Student: The target is an archaeal HTH arsR-type domain-containing protein: MTGKFDFDTWQAKLIALEIANEVGRAILKSLSQEPKTATQMSKALGIPLPTILFHLSRLEEAGIVVYRKSLGKRLREVKVYSVSSNDIVFSIGGEKNGQE
The starting design is a 93-residue minibinder: SDLREDAEAILRALEDPNFDAEELVDDAIDVYLALMEGPDADKITAAEIGELFQKADELQNAAFNPSSSKEEIKAKIKELAEVLLRVVERIEQ

Structure prediction before any mutation:
């Protein structure tokens, strides 16, 4: 389920930690506008690339950020990141009557 | 192998006193990104991740600081490239 997280999962914990973090929020807002490489985000946000990669890894592990491979400089494969959903919904539990 | 060759090429380019600092900064960061996003990323140890993080951060901070000397930037390029080379060589074994 894109953008929907069970409250009691470690993925929900990761998302909560990242949205509480200024950098995590900046990355998500940047990717909501358009897909970007890590280098493009680093330049656009003025945040060092290692920091961008750290947060992208956590956001990807949580499932809110995905990537596709593309060709970049020197025809080397590069990841182009995007958000899997523009909405984040935490399900506290008791989801008995699912919606379609 | 491509990453090893690129890291070695960076180190050799630094021996030219007229090296292009902006170009070599971009090259070193490109190799770093390729390693961290590449298929061998899972083989990088936690200690190596920390070392790479530190050296890439230091290089970018030096490159972004207009007061940084060419010699300071050269040192940071060399430091990152040496860690990249060491990590890539270990993974290839």
């Amino acid at each position: 389920m894109t953008g929907k997280f069970d409250f009691d999962t470690w993925q929900a914990k990761l998302i909560a930690l990242e949205i509480a973090n200024e950098v995590g929020r900046a990355i998500l807002k940047s990717l909501s506008q358009e897909p970007k490489t890590a280098t493009q985000m680093s330049k656009a946000l003025g945040i060092p690339l290692p920091t961008i990669l750290f947060h992208l890894s956590r956001l990807e592990e949580a499932g809110i950020v995905v990537y596709r491979k593309s060709l970049g400089k020197r025809l080397r494969e590069v990841k182009v990141y995007s958000v899997s959903s523009n909405d984040i919904v935490f399900s506290i539990g008791g989801e008995k009557n699912g919606q379609e | 192998s491509d990453l090893r060759e690129d890291a070695e090429a960076i180190l050799r380019a630094l021996e030219d006193p007229n090296f292009d600092a902006e170009e070599l900064v971009d090259d070193a960061i490109d190799v770093y990104l390729a390693l961290m996003e590449g298929p061998d990323a899972d083989k990088i140890t936690a200690a190596e991740i920390g070392e790479l993080f530190q050296k890439a951060d230091e290089l970018q901070n030096a490159a972004f600081n207009p007061s940084s000397s060419k010699e300071e930037i050269k040192a940071k390029i060399k430091e990152l490239a040496e860690v990249l080379l060491r990590v890539v060589e270990r993974i290839e074994q």
How does it sit on the target?

Tutor: Every structure and outcome here is a computed view of the interface, not a lab measurement. On binder helix 2, Y32, L33 and M36 cover a nonpolar patch formed by target L49, P50 and L53, while E37 hydrogen-bonds to target Y81 and the K79 backbone. On helix 3, F53 and A56 rest against target P50, and Q60 hydrogen-bonds to the target's L49 backbone. Binder D6, on helix 1, forms salt bridges with target R74 and R76.

Student: How does the E37->K + F53->V candidate stack up against the starting design?

Tutor: Behind it, by prediction. No reliable pose emerges, so the new contacts are unknown. Lysine probably forfeits E37's hydrogen bonds and puts positive charge near target K79, while valine offers less surface to target P50 and T51. Either swap could be responsible.

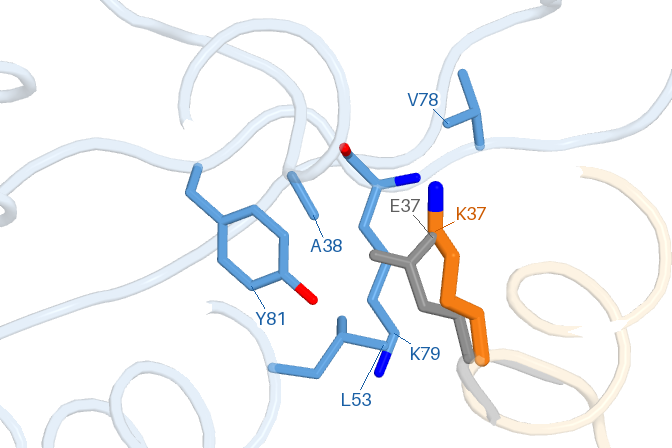
E37->K laid onto the earlier pose near target K79 and Y81, with the old side chain gray, the new one orange and target residues blue. Dashes in these pictures mark polar contacts in a single prediction; the text follows the consensus of the predictions, so the two can differ.

Student: Does L3->I + I29->E improve binding?

Tutor: No, it's predicted to be roughly neutral. Binder L3 only grazes target R76, and isoleucine finds no steady partner. Position 29 brushes target L49 with either side chain. Binder E37 loses its bond to the target backbone, at no evident cost.

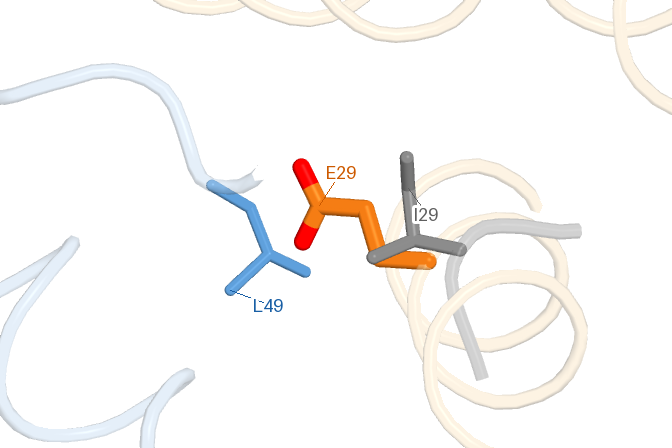
I29->E beside target L49.

Student: Should I expect D6->E + D57->T to boost binding?

Tutor: Yes, a large boost is predicted, making this the best design so far. The longer E6 keeps both salt bridges and also lies against target R74, although binder D27 loses its bridge to that arginine. On helix 3, T57 packs against target P48, which aspartate hardly reaches. An uncharged side chain plausibly suits that proline better, but neither swap can take sole credit.

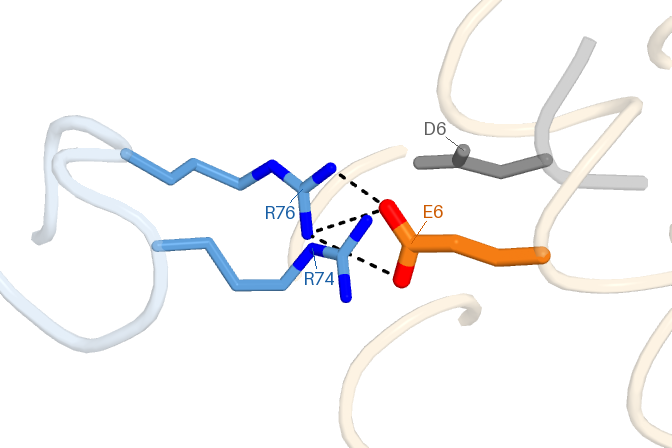
D6->E with target R74 and R76.

Student: How does E6->I + Q60->N compare with that new best?

Tutor: Far behind it in the prediction, with no dependable pose. Isoleucine cannot form E6's salt bridges. Asparagine is a carbon shorter than glutamine, so it may fall short of target S42 and the L49 backbone, both hydrogen-bond partners of Q60 in the best design so far.

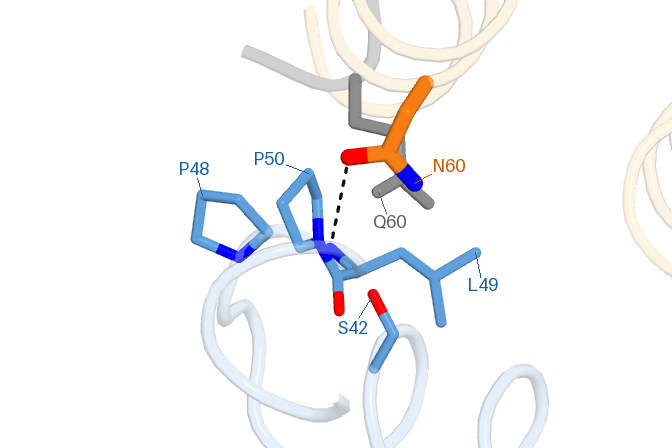
Q60->N among target S42, P48, L49 and P50.

Student: Does D2->Y improve binding?

Tutor: No, the computed effect is about neutral. D2, at the start of helix 1, only skims target R76, and tyrosine makes no lasting contact. Binder D27 regains its bridge to target R74 without shifting the outcome.

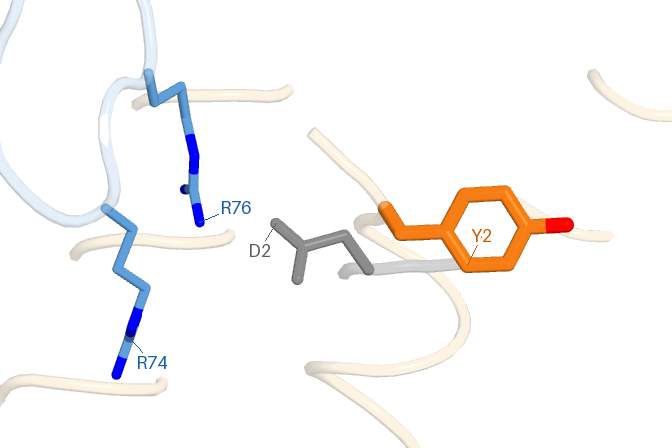
D2->Y near target R74 and R76.

Student: Should I expect a boost from F53->A + A56->V?

Tutor: Yes, one is predicted, and both swaps carry forward. Position 53 gives up target T51, but both helix 3 positions still touch target P50. Shrinking one side chain while enlarging its neighbor may fit the proline ring better.

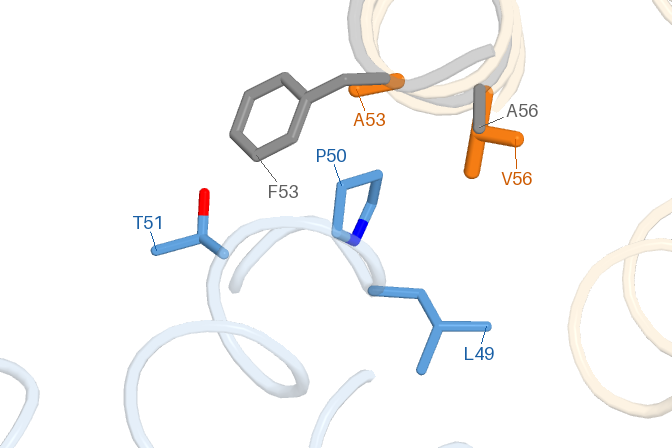
F53->A + A56->V around target L49, P50 and T51.

Student: How does Y32->R stack up against the best design so far?

Tutor: Behind it on predicted binding. Tyrosine covers target L49, P50 and L53, whereas arginine merely grazes them. Binder L33 and M36 also lose target L53, and E37 loses its backbone bond. A flexible, charged side chain seems a poor cover for this patch, even though binder F64 gains contact with target I47 and P48.

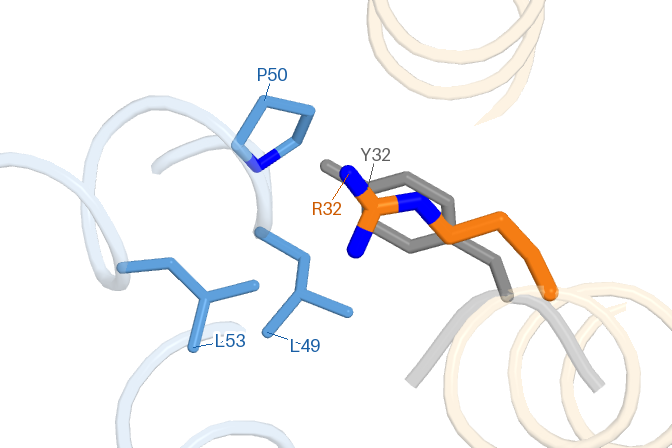
Y32->R with target L49, P50 and L53.

Student: Does A53->V improve binding?

Tutor: No, it's modelled as roughly neutral. Both side chains meet target P50. Elsewhere, binder F64 gains packing while Y32, M36 and E37 lose contacts, perhaps an even trade. Valine being tolerated here hints that E37->K is the trouble in the first candidate, though the background differs.

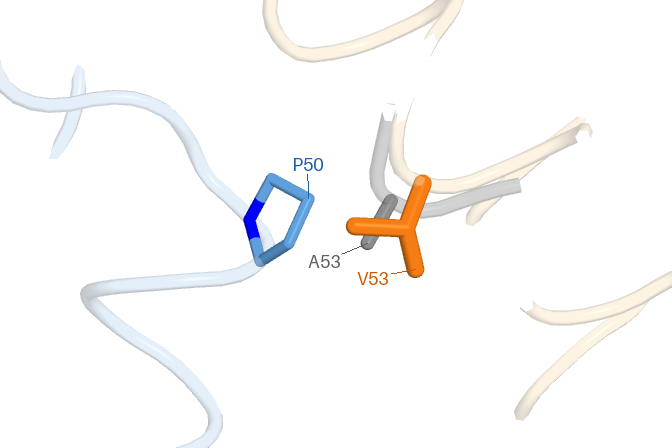
A53->V beside target P50.

Student: Should I expect F64->W to boost binding?

Tutor: Yes, the prediction improves, and this becomes the best design so far. On helix 3, phenylalanine rests only on target G46, while tryptophan spans the target loop of G46, I47 and P48. Its broader ring probably buries more of that surface.

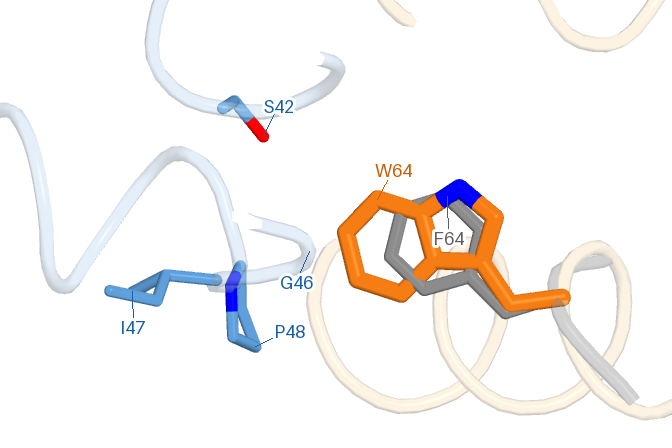
F64->W with target G46, I47 and P48.

Student: Where does V56->W + Q60->L stand against that design?

Tutor: Far behind, by prediction, and without a trustworthy pose. Leucine's side chain cannot replace Q60's hydrogen bonds, and tryptophan may be too bulky where V56 meets target P50. The two effects can't be separated.

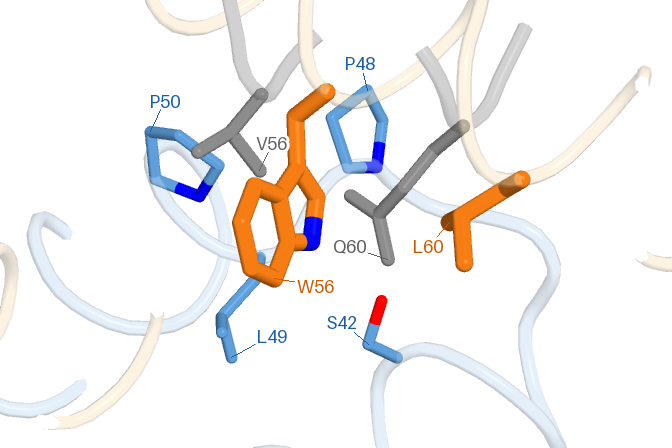
V56->W + Q60->L near target S42, P48, L49 and P50.

Student: Does E6->D + T57->V improve binding?

Tutor: No, predicted binding is about the same. D6 bridges to target R76 but lets go of R74, while V57 touches target P50 as well as P48. The loss and gain may cancel, or both may be minor.

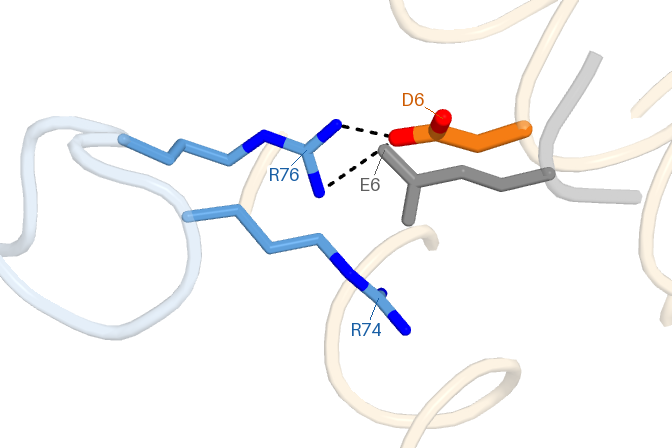
E6->D with target R74 and R76.

Student: Should I expect a boost from E6->D + V56->T?

Tutor: No, expect little change. Here D6 keeps both salt bridges, losing only the packing against target R74. Threonine, shaped much like valine, still sits on target P50. Either acid seems acceptable at binder position 6.

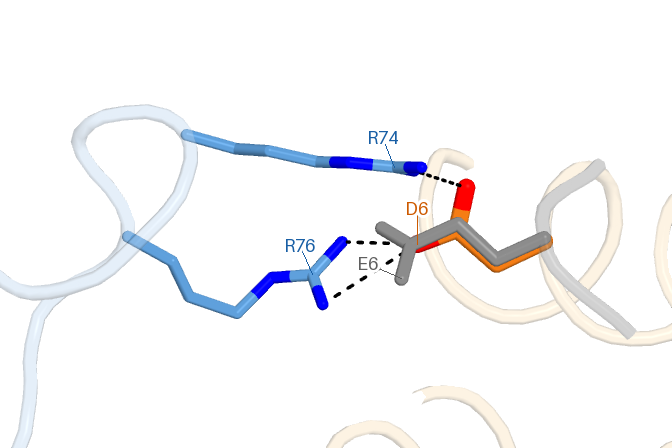
E6->D in this candidate, beside target R74 and R76.

Student: How does L3->D + Q60->Y stack up?

Tutor: It's predicted to fall far behind. Y60 touches target L49 but loses glutamine's hydrogen bonds and its packing on target P48. D3 gains a salt bridge to target R76 as binder D2 loses one, other bridges shift, and binder E37 loses its backbone bond. The missing Q60 bonds are a plausible cause, though that swap isn't tested alone.

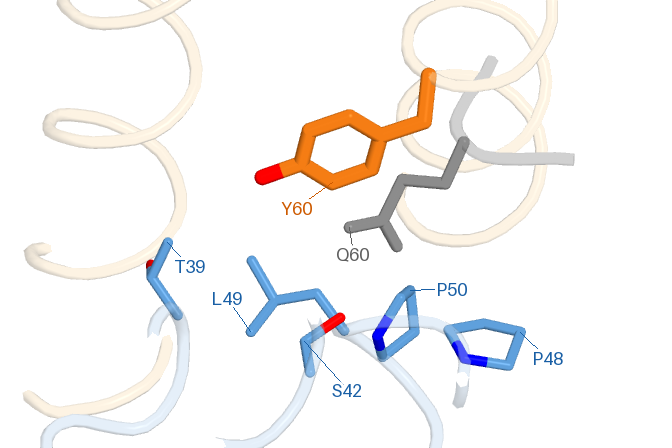
Q60->Y among target S42, P48 and L49.

Student: Does E37->W improve binding?

Tutor: No, it makes predicted binding worse. Tryptophan lies against target L53 and K79 but drops the hydrogen bonds to target Y81 and the K79 backbone, and binder M36 loses target L53. Added bulk apparently can't stand in for glutamate's hydrogen-bond acceptors.

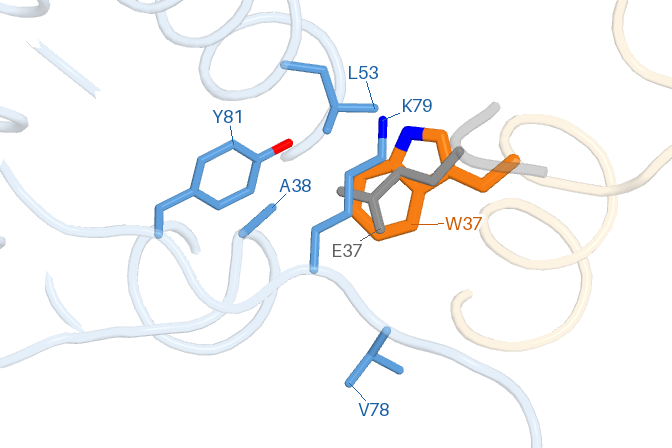
E37->W near target L53, K79 and Y81.

Student: Should I expect A34->G to boost binding?

Tutor: No, expect about the same. Removing this helix 2 methyl group leaves only a faint contact with target R76. Binder L3 now leans on that arginine, D2 loses its bridge to it, and D27 gains one to target K73. This charged region seems able to rearrange.

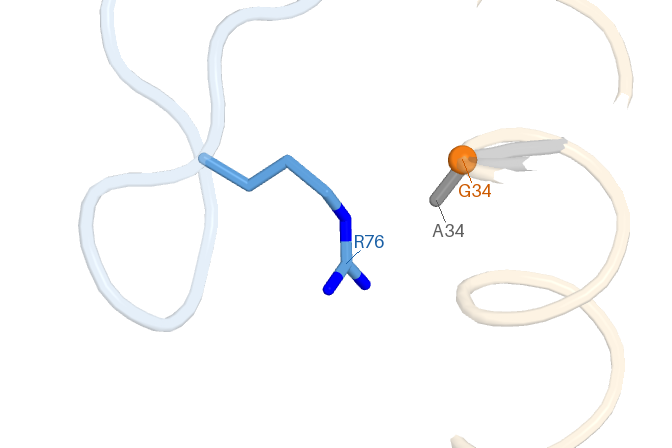
A34->G beside target R76.

Student: How does I29->M compare with the best design so far?

Tutor: Roughly level in the prediction. On helix 2, isoleucine just brushes target T39 and L49, and methionine brushes only L49, so its extra reach finds no real packing.

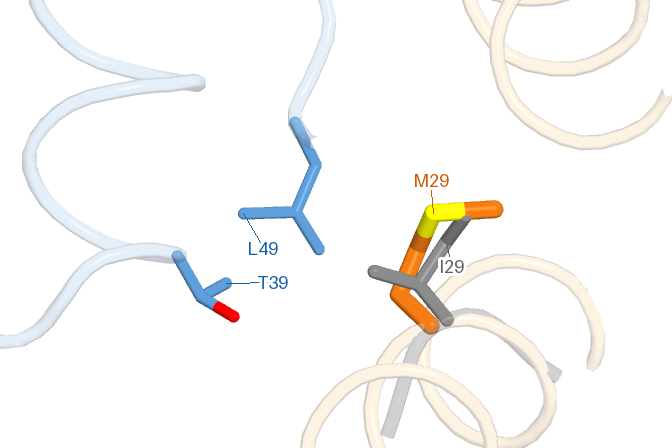
I29->M near target T39 and L49.

Student: Does A34->E + E37->I improve binding?

Tutor: No, modelled binding is worse. E34 adds a salt bridge to target R76, but I37 holds no steady contact, and binder M36 loses target L53. The new bridge apparently doesn't make up for losing E37's hydrogen bonds, in keeping with the other swaps at 37.

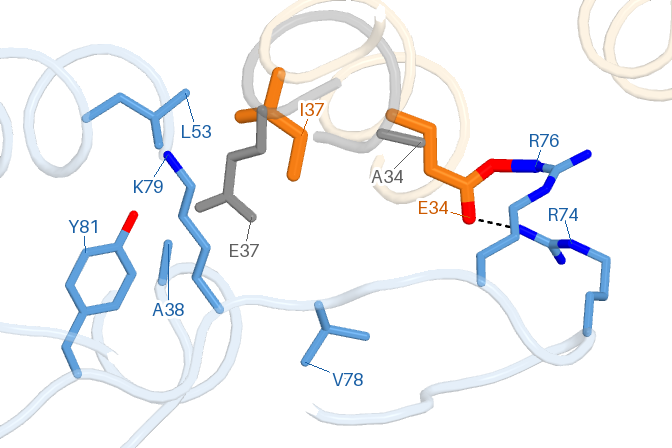
A34->E + E37->I with target L53, R76, K79 and Y81.

Student: Should I expect a boost from D2->N?

Tutor: No, expect no real change. In the best design so far, D2 forms a salt bridge with target R76, and neutral asparagine loses it. That bridge seems dispensable, perhaps because binder E6 also engages the arginine.

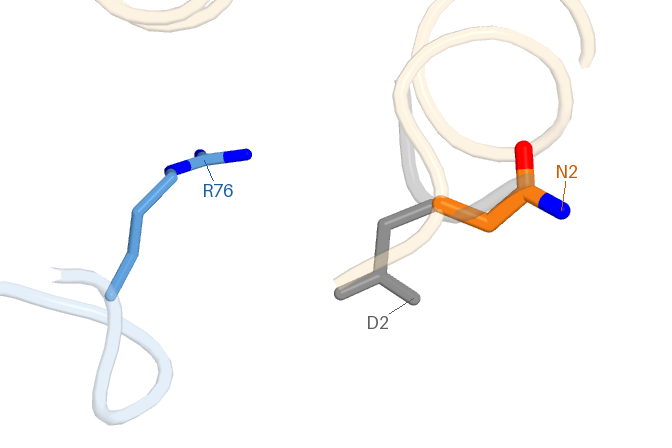
D2->N beside target R76.

Student: Which design is best overall?

Tutor: The one carrying D6->E + F53->A + A56->V + D57->T + F64->W. It has a confidently modelled interface and is predicted to bind far better than the start. Its sequence is: SDLREEAEAILRALEDPNFDAEELVDDAIDVYLALMEGPDADKITAAEIGELAQKVTELQNAAWNPSSSKEEIKAKIKELAEVLLRVVERIEQ

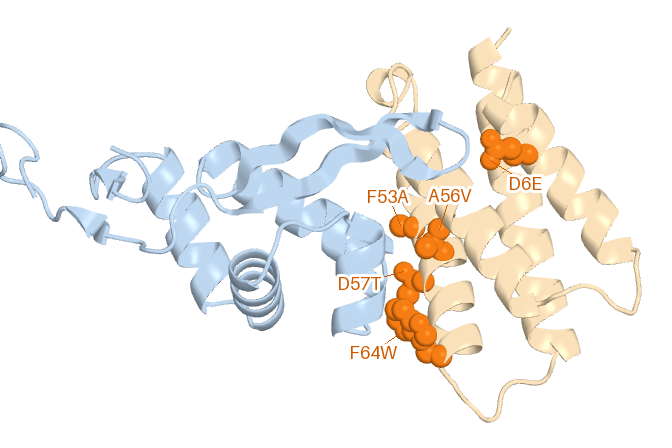
The final complex, with the target pale blue, the binder pale orange and side chains that differ from the start as orange spheres.

Student: So what does this target want from a binder?

Tutor: The predictions favor close packing along the target from G46 to L53. On the binder, that means tyrosine at 32 beside nonpolar L33 and M36, a broad aromatic ring at 64, and compact, uncharged side chains at 53, 56 and 57 around the target's two prolines.

They also favor keeping two polar anchors, binder E37 and Q60. Every candidate replacing either falls behind, far behind for Q60, though its swaps always come paired with another. An acid at binder position 6 suits target R74 and R76, while the swaps at 2 and 29, and glycine at 34, matter little.

The predictions argue against arginine at 32, against trading the anchors' hydrogen bonds for nonpolar bulk, and against counting on an extra salt bridge to repay that loss.